Mutating a nanobody against thioredoxin

The target is thioredoxin from Eubacteriales: MIVQQLFESGMSFEVFAPNDHDVNMEKLLKIYEQIQLDEEFINKIKFIHKNIYILVFAELWCPDCIINLPAIKKISEVNPNITFRILPRDGYEQYMEPYKIGGKPKIPTCVIFNDKFEEIGAFIEYPKILRDIVNKGNQVEVIVAKRKYHKGEYVVDTIKEIFDLIMKAI

The starting nanobody, numbered sequentially along the chain, is: QVQLQESGGGLVQAGGSLRLSCAGSGRTSNIYLYAWFRQAPGKEREFVSSINVLTGVAVYRDSVKGRFTIARDNAANAVYLQMNSLKPEDTAVYYCAAYGKKGSGKYWGQGTQVTVSS

The predicted pose of the binder on its target:
Amino acid sequence: MIVQQLFESGMSFEVFAPNDHDVNMEKLLKIYEQIQLDEEFINKIKFIHKNIYILVFAELWCPDCIINLPAIKKISEVNPNITFRILPRDGYEQYMEPYKIGGKPKIPTCVIFNDKFEEIGAFIEYPKILRDIVNKGNQVEVIVAKRKYHKGEYVVDTIKEIFDLIMKAI
Amino acid sequence: QVQLQESGGGLVQAGGSLRLSCAGSGRTSNIYLYAWFRQAPGKEREFVSSINVLTGVAVYRDSVKGRFTIARDNAANAVYLQMNSLKPEDTAVYYCAAYGKKGSGKYWGQGTQVTVSS
Repeated sequence: MIVQQLFESGMSFEVFAPNDHDVNMEKLLKIYEQIQLDEEFINKIKFIHKNIYILVFAELWCPDCIINLPAIKKISEVNPNITFRILPRDGYEQYMEPYKIGGKPKIPTCVIFNDKFEEIGAFIEYPKILRDIVNKGNQVEVIVAKRKYHKGEYVVDTIKEIFDLIMKAI
Repeated sequence: QVQLQESGGGLVQAGGSLRLSCAGSGRTSNIYLYAWFRQAPGKEREFVSSINVLTGVAVYRDSVKGRFTIARDNAANAVYLQMNSLKPEDTAVYYCAAYGKKGSGKYWGQGTQVTVSS
């Protein structure tokens, strides 16, 4: 299947984001290190016994990718049945067509597949908690929420959103 | 910091074969993936094939699978696209692309014309 071949051709996290003291990599690691998951949630993630594959379209220069990739890295480390690979956006836009927002291929786009490589969900750009505030909040609320987001304060919400997408399908 | 040069394009009759080459120079050790794209007149650029440098895994667009083969020569810093059973709809400018680790660079060649006559 083309989607399985695309997944298998993608970068591992270590190839995408080598630890070389780049400013973006340092921010990514800082956000990763501040993730705290309670034990009950960790156990729920560990109970996923089916293989789950996440194809990520991302660029290291993209702030939303820096903030949300730690979430994907964390959930895959908690449960080895959950794996991901990263492809760039540039050159791969035709595979992002179903996930465009306002006609634009937003990144990160994280497409989630079951063990037969059938799509079971997608996470696009940033978590719903932020999207809801941006769409419904006044100017002050939006500014405050974006500041919290850039500090990584919603990364656990990204993990929960991905977990919910997986659980809905299995 | 990576330069790509395609060659091997030309005019061929339907059912024929061509072998495209993409020679890389510069900091090619940072490349994790090579790809071929094509663009027919009036159409958007489309993915044809790719190969992961580290794993050797190849990906093909469905319409070329079984007819096209991508291969890499690590020692020569070159990527090849063997195109068999060519069809008029394969007529396009073919571009080689290379993707750097870390998402650090995307490099494109100038393209080589492939024309398949009926």

All structures and outcomes here come from computational prediction of the interface, and none is measured.

Q: The starting design is our template, and it has no reliable pose to show what its CDR2 residue Val59 touches. How does V59Y change binding?

A: It erodes predicted binding, so we keep valine. The mutant cannot be placed reliably either, leaving no contacts to explain why.

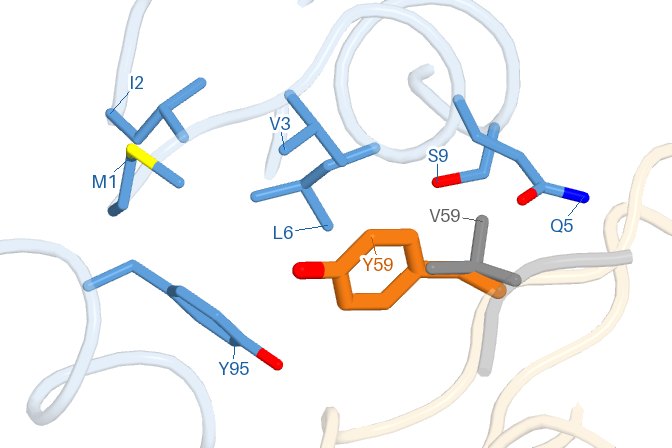
V59Y near target Ile2, Gln5 and Leu6, with the old side chain gray, the new one orange and target residues blue. The close-ups each come from a single predicted structure, whose polar contacts are dashed; only those that persist from model to model count as bonds in the text.

Q: Tyr32, in CDR1, likewise has no assignable contacts. Does the nanobody bind better with Y32W?

A: Yes, it is predicted to, and this becomes the template. A credible pose emerges, with Trp32 against target Met11 and Pro88. The larger indole ring probably covers this nonpolar patch more fully.

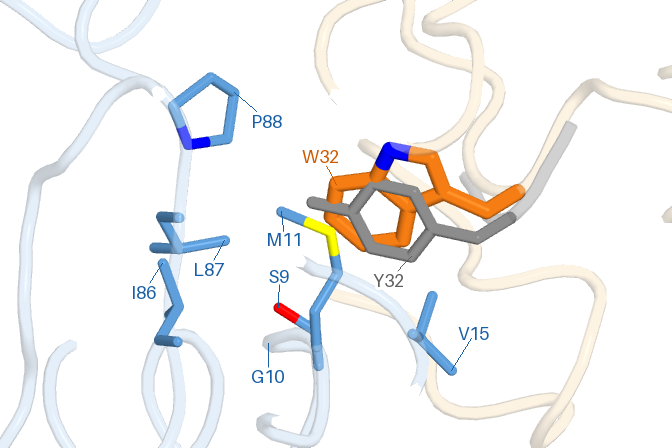
Y32W beside target Met11 and Pro88.

Q: In CDR3, Tyr99 rests against target Pro88 and Asp90 and hydrogen-bonds to the latter's backbone. Is complex formation favoured or disfavoured by Y99G?

A: Strongly disfavoured in the prediction, and the pose becomes uncertain. Glycine has no side chain, so it presumably surrenders both the packing and the bond.

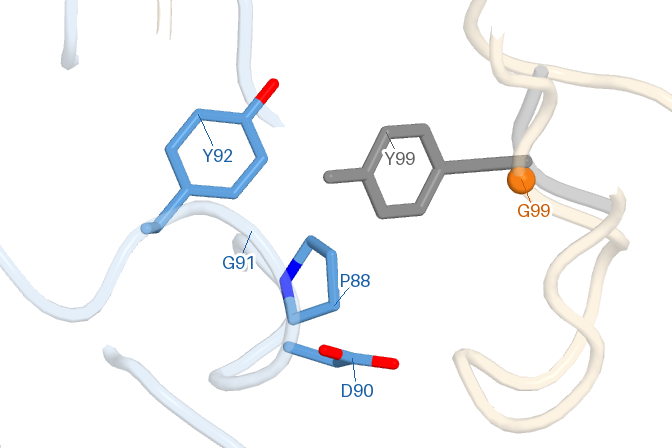
Y99G near target Pro88 and Asp90.

Q: Y99F keeps the ring that meets target Pro88 and Asp90, removing only its hydroxyl. Good or bad for binding?

A: Very bad, as modelled, with no dependable pose. A ring alone seems insufficient, which suggests that the hydroxyl's bond to the target backbone matters in this template. Tyr99 stays.

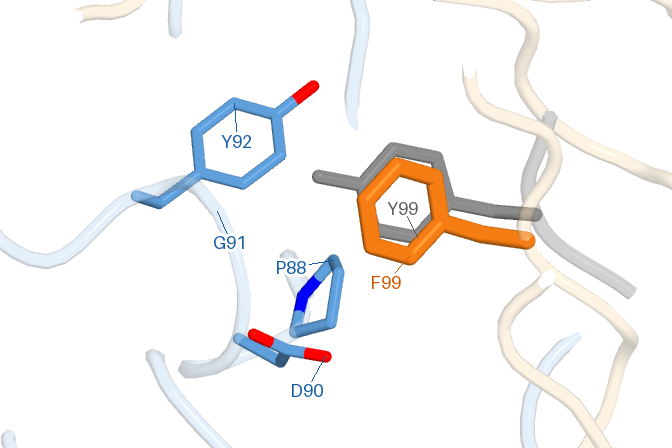
Y99F beside target Pro88, Asp90 and Tyr92.

Q: The binder's Val59 now lies against target Gln5 and Leu6. What does V59D do to binding?

A: It sharply erodes predicted binding and leaves the placement in doubt. Burying a charge against this helix is probably costly. With tyrosine also losing earlier, a compact nonpolar side chain seems preferred.

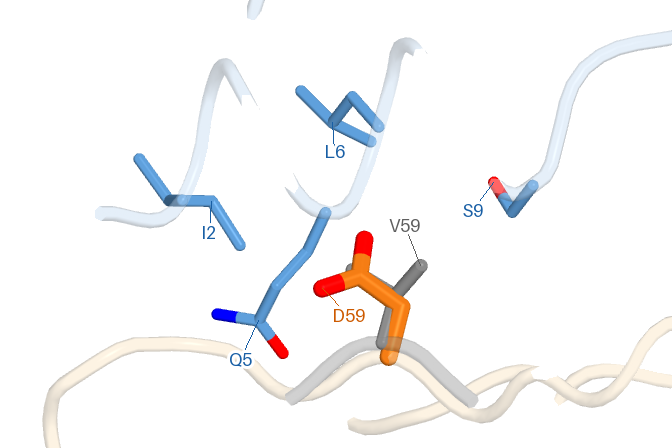
V59D, overlaid on the earlier design's pose, near target Gln5 and Leu6.

Q: Leu54, in CDR2, touches target Val15. Does the nanobody bind better with L54Y?

A: No, predicted binding is worse, and no convincing pose remains. Leucine may suit this small hydrophobic contact better than a bulkier ring with a polar tip.

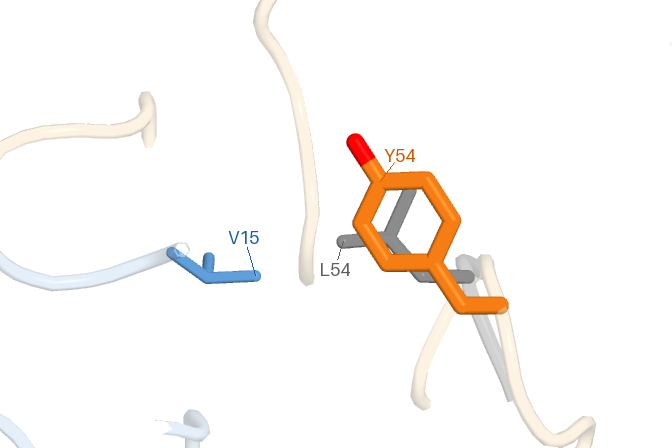
L54Y next to target Val15.

Q: Neither Asn30 in CDR1 nor Gly103 in CDR3 touches the target consistently. Do N30I and G103S together favour or disfavour complex formation?

A: They favour it in the model, and both enter the template. Ile30 still makes no lasting contact, while Ser103 nestles against target Glu59 and Leu60, hydrogen-bonding to the former and to the latter's backbone. Binder Leu33, Phe37 and Phe47 lose contact with target Tyr92, Gly91 and Tyr95, respectively. Serine's bonds plausibly outweigh those losses, though neither mutation is tested alone.

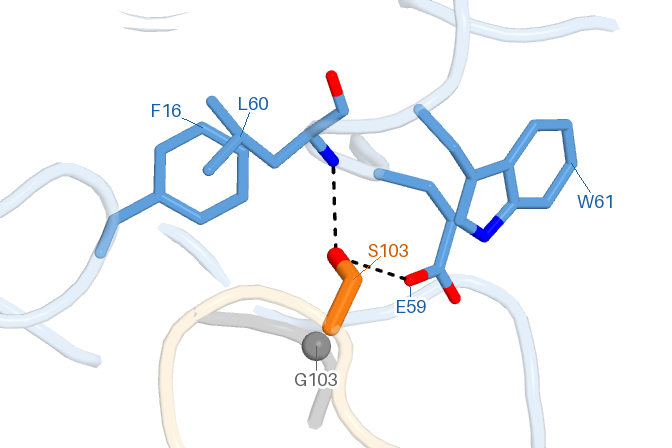
G103S beside target Glu59 and Leu60.

Q: The binder's Trp32 covers target Gly10, Met11 and Pro88, while Ala58 in CDR2 just grazes target Gln5. Are W32E and A58N together good or bad for binding?

A: Very bad by prediction, and the pose is no longer trustworthy. Putting a carboxylate on a nonpolar patch is a likely cause, but Asn58 may contribute.

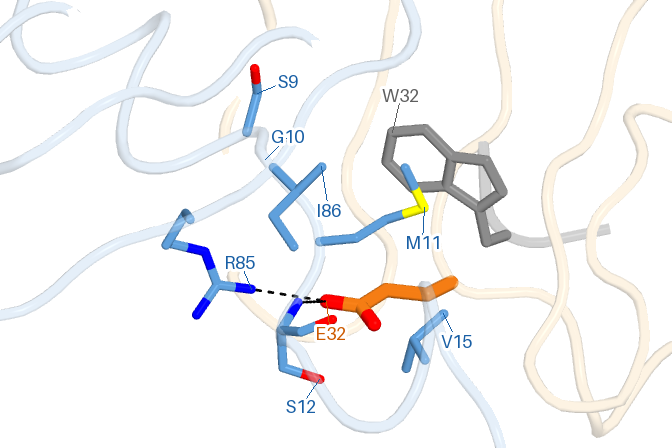
W32E near target Gly10, Met11 and Val15.

Q: Lys102, in CDR3, contacts target Pro18 and Leu60 and forms salt bridges with target Asp20 and Asp22. How does K102P change binding?

A: It greatly weakens computed binding, leaving no clear pose. Proline restricts the backbone and lacks an amide hydrogen to donate, either of which may keep this loop from fitting.

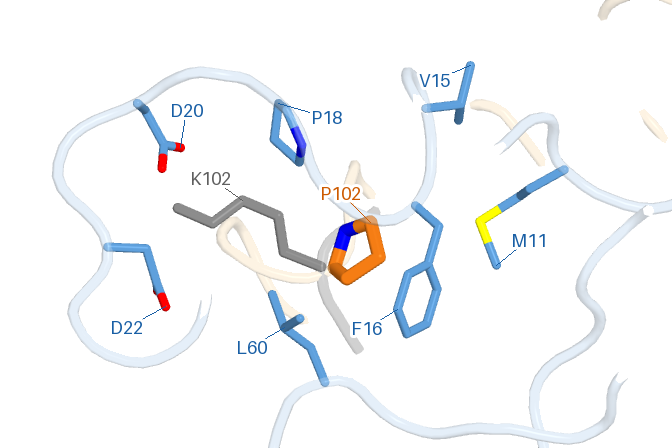
K102P near target Pro18, Asp20 and Asp22.

Q: In this template, Tyr99 leans on target Pro88 and Tyr92. Does the nanobody bind better with Y99R?

A: No, it is predicted to bind far worse, and its placement is uncertain. A flexible, charged side chain probably cannot reproduce the ring's fit.

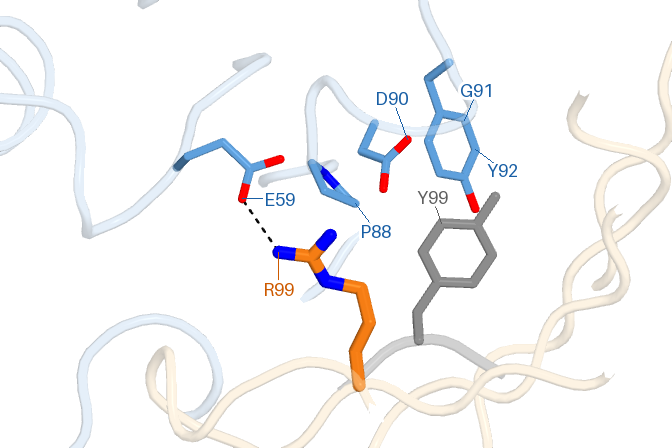
Y99R among target Glu59, Pro88 and Tyr92.

Q: Val57, in CDR2, sits against target Glu8 and Ser9. Is complex formation favoured or disfavoured by V57H?

A: Heavily disfavoured, as computed. Histidine may be too bulky so close to the helix, though without a reliable pose the contacts cannot tell us.

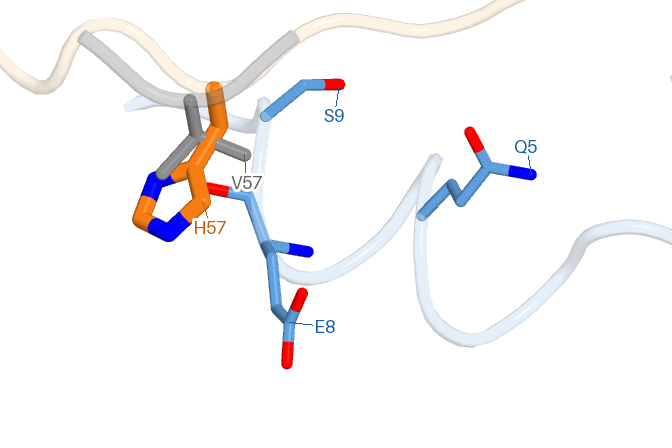
V57H beside target Glu8 and Ser9.

Q: Return to the binder's Lys102, still salt-bridged to target Asp20 and Asp22. Good or bad for binding: K102G?

A: Very good in the prediction, and it becomes the template. The salt bridges go, but Gly102 forms a backbone-to-backbone hydrogen bond with target Val15. Binder Leu33 and Phe47 gain contact with target Tyr92, and binder Phe37 with target Gly91. Meanwhile, binder Tyr99 leaves target Tyr92, and binder Ser103 loses its bonds to target Glu59 and Leu60. Unlike proline, glycine is flexible and can donate a backbone hydrogen bond, probably allowing a fit worth more than exposed salt bridges.

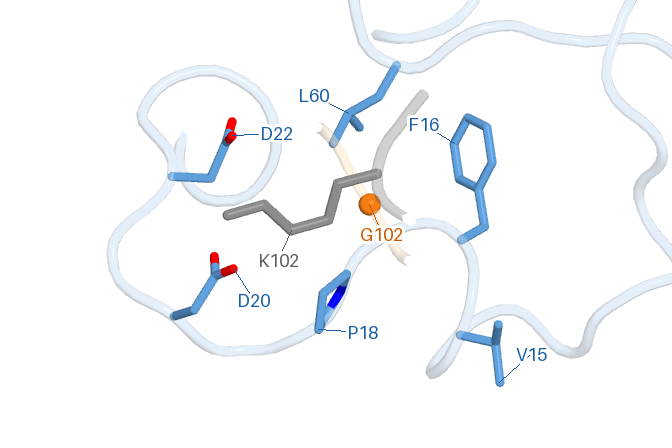
K102G near target Val15, Asp20 and Asp22.

Q: With Gly102 in place, the binder's Tyr99 touches target Pro88 and again bonds to the backbone of target Asp90. How does Y99R change binding now?

A: It severely erodes predicted binding. Arg99 keeps the proline contact and forms a salt bridge with target Glu59, while binder Ser50 gains a hydrogen bond to target Tyr92. But the backbone bond disappears, binder Phe47 leaves target Tyr92 and Tyr95, and binder Asn52 loses its packing against target Ser9. The new pairings apparently cannot repay these losses.

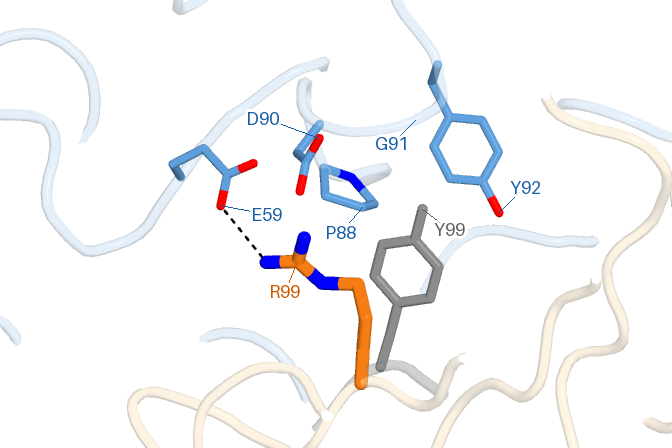
Y99R with target Glu59, Pro88 and Asp90.

Q: The binder's Trp32 spans target Gly10, Met11, Val15 and Pro88, and Lys101 in CDR3 also touches that valine. Does the nanobody bind better with W32Y and K101G?

A: No, far worse as modelled. Tyr32 reaches only target Met11 and Val15, and Gly101 merely brushes target Val15, Phe16 and Pro18. Binder Gly102 loses its backbone bond, though binder Tyr99 regains target Tyr92. The earlier gain from Y32W suggests that the smaller ring is partly responsible, but this design cannot separate the mutations.

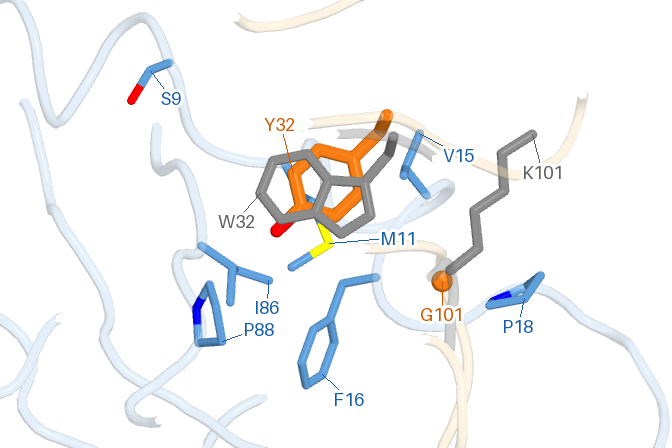
W32Y and K101G near target Met11, Val15 and Pro88.

Q: The template's Tyr99 still rests on target Pro88 and bonds to the backbone of target Asp90. Is complex formation favoured or disfavoured by Y99V?

A: Strongly disfavoured in the model, and the binder can no longer be placed with confidence. Valine is probably too short to match the ring's packing, and it has no hydroxyl to offer the target backbone.

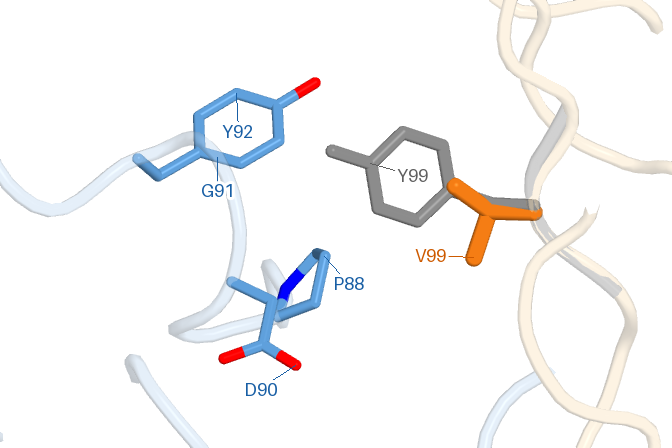
Y99V near target Pro88 and Asp90.

Q: Lys106, in CDR3, lies against target Asp90 and forms a salt bridge with it. Good or bad for binding: K106P?

A: Good in the prediction, and the mutation is kept. Pro106 retains the contact without the salt bridge. Binder Gly102 adds a backbone bond with target Phe16, and binder Ser103 trades a bond to target Asp22 for its earlier ones to target Glu59 and Leu60. Binder Leu33 loses target Tyr92. Proline here may steady the loop in a shape suited to hydrogen bonding.

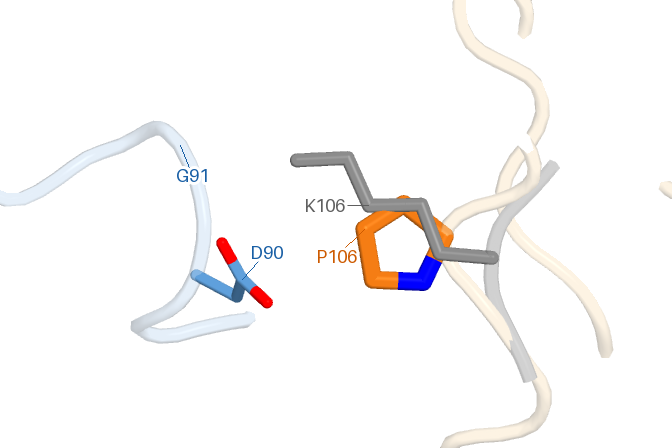
K106P beside target Asp90 and Gly91.

The best design carries N30I, Y32W, K102G, G103S and K106P. Its interface is confidently modelled, and it is predicted to bind far better than the start: QVQLQESGGGLVQAGGSLRLSCAGSGRTSIIWLYAWFRQAPGKEREFVSSINVLTGVAVYRDSVKGRFTIARDNAANAVYLQMNSLKPEDTAVYYCAAYGKGSSGPYWGQGTQVTVSS

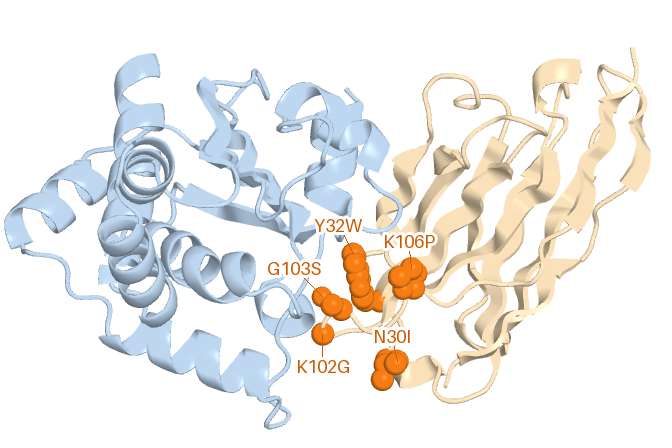
The final complex, with the target pale blue, the binder pale orange and mutated side chains as orange spheres.

What does this target want? The predictions favour two aromatic anchors on the binder: Trp32 over the patch around target Met11 and Pro88, and Tyr99, hydroxyl included, by target Pro88 and Asp90. Compact valines at binder positions 57 and 59 suit the target's first helix, and leucine is preferred to tyrosine at 54. Binder Asn52 bonds to the backbone of target Ser9 and Gly10, while framework Phe37 and Phe47 cover target Gly91, Tyr92 and Tyr95, though no design varies these three binder residues.

In CDR3, the predictions favour loop shape and hydrogen bonds over salt bridges: flexible Gly102, small polar Ser103 and rigid Pro106. They argue against replacing Tyr99, putting proline at 102, adding bulk at 57 or 59, and placing negative charge at 59 or, probably, at 32.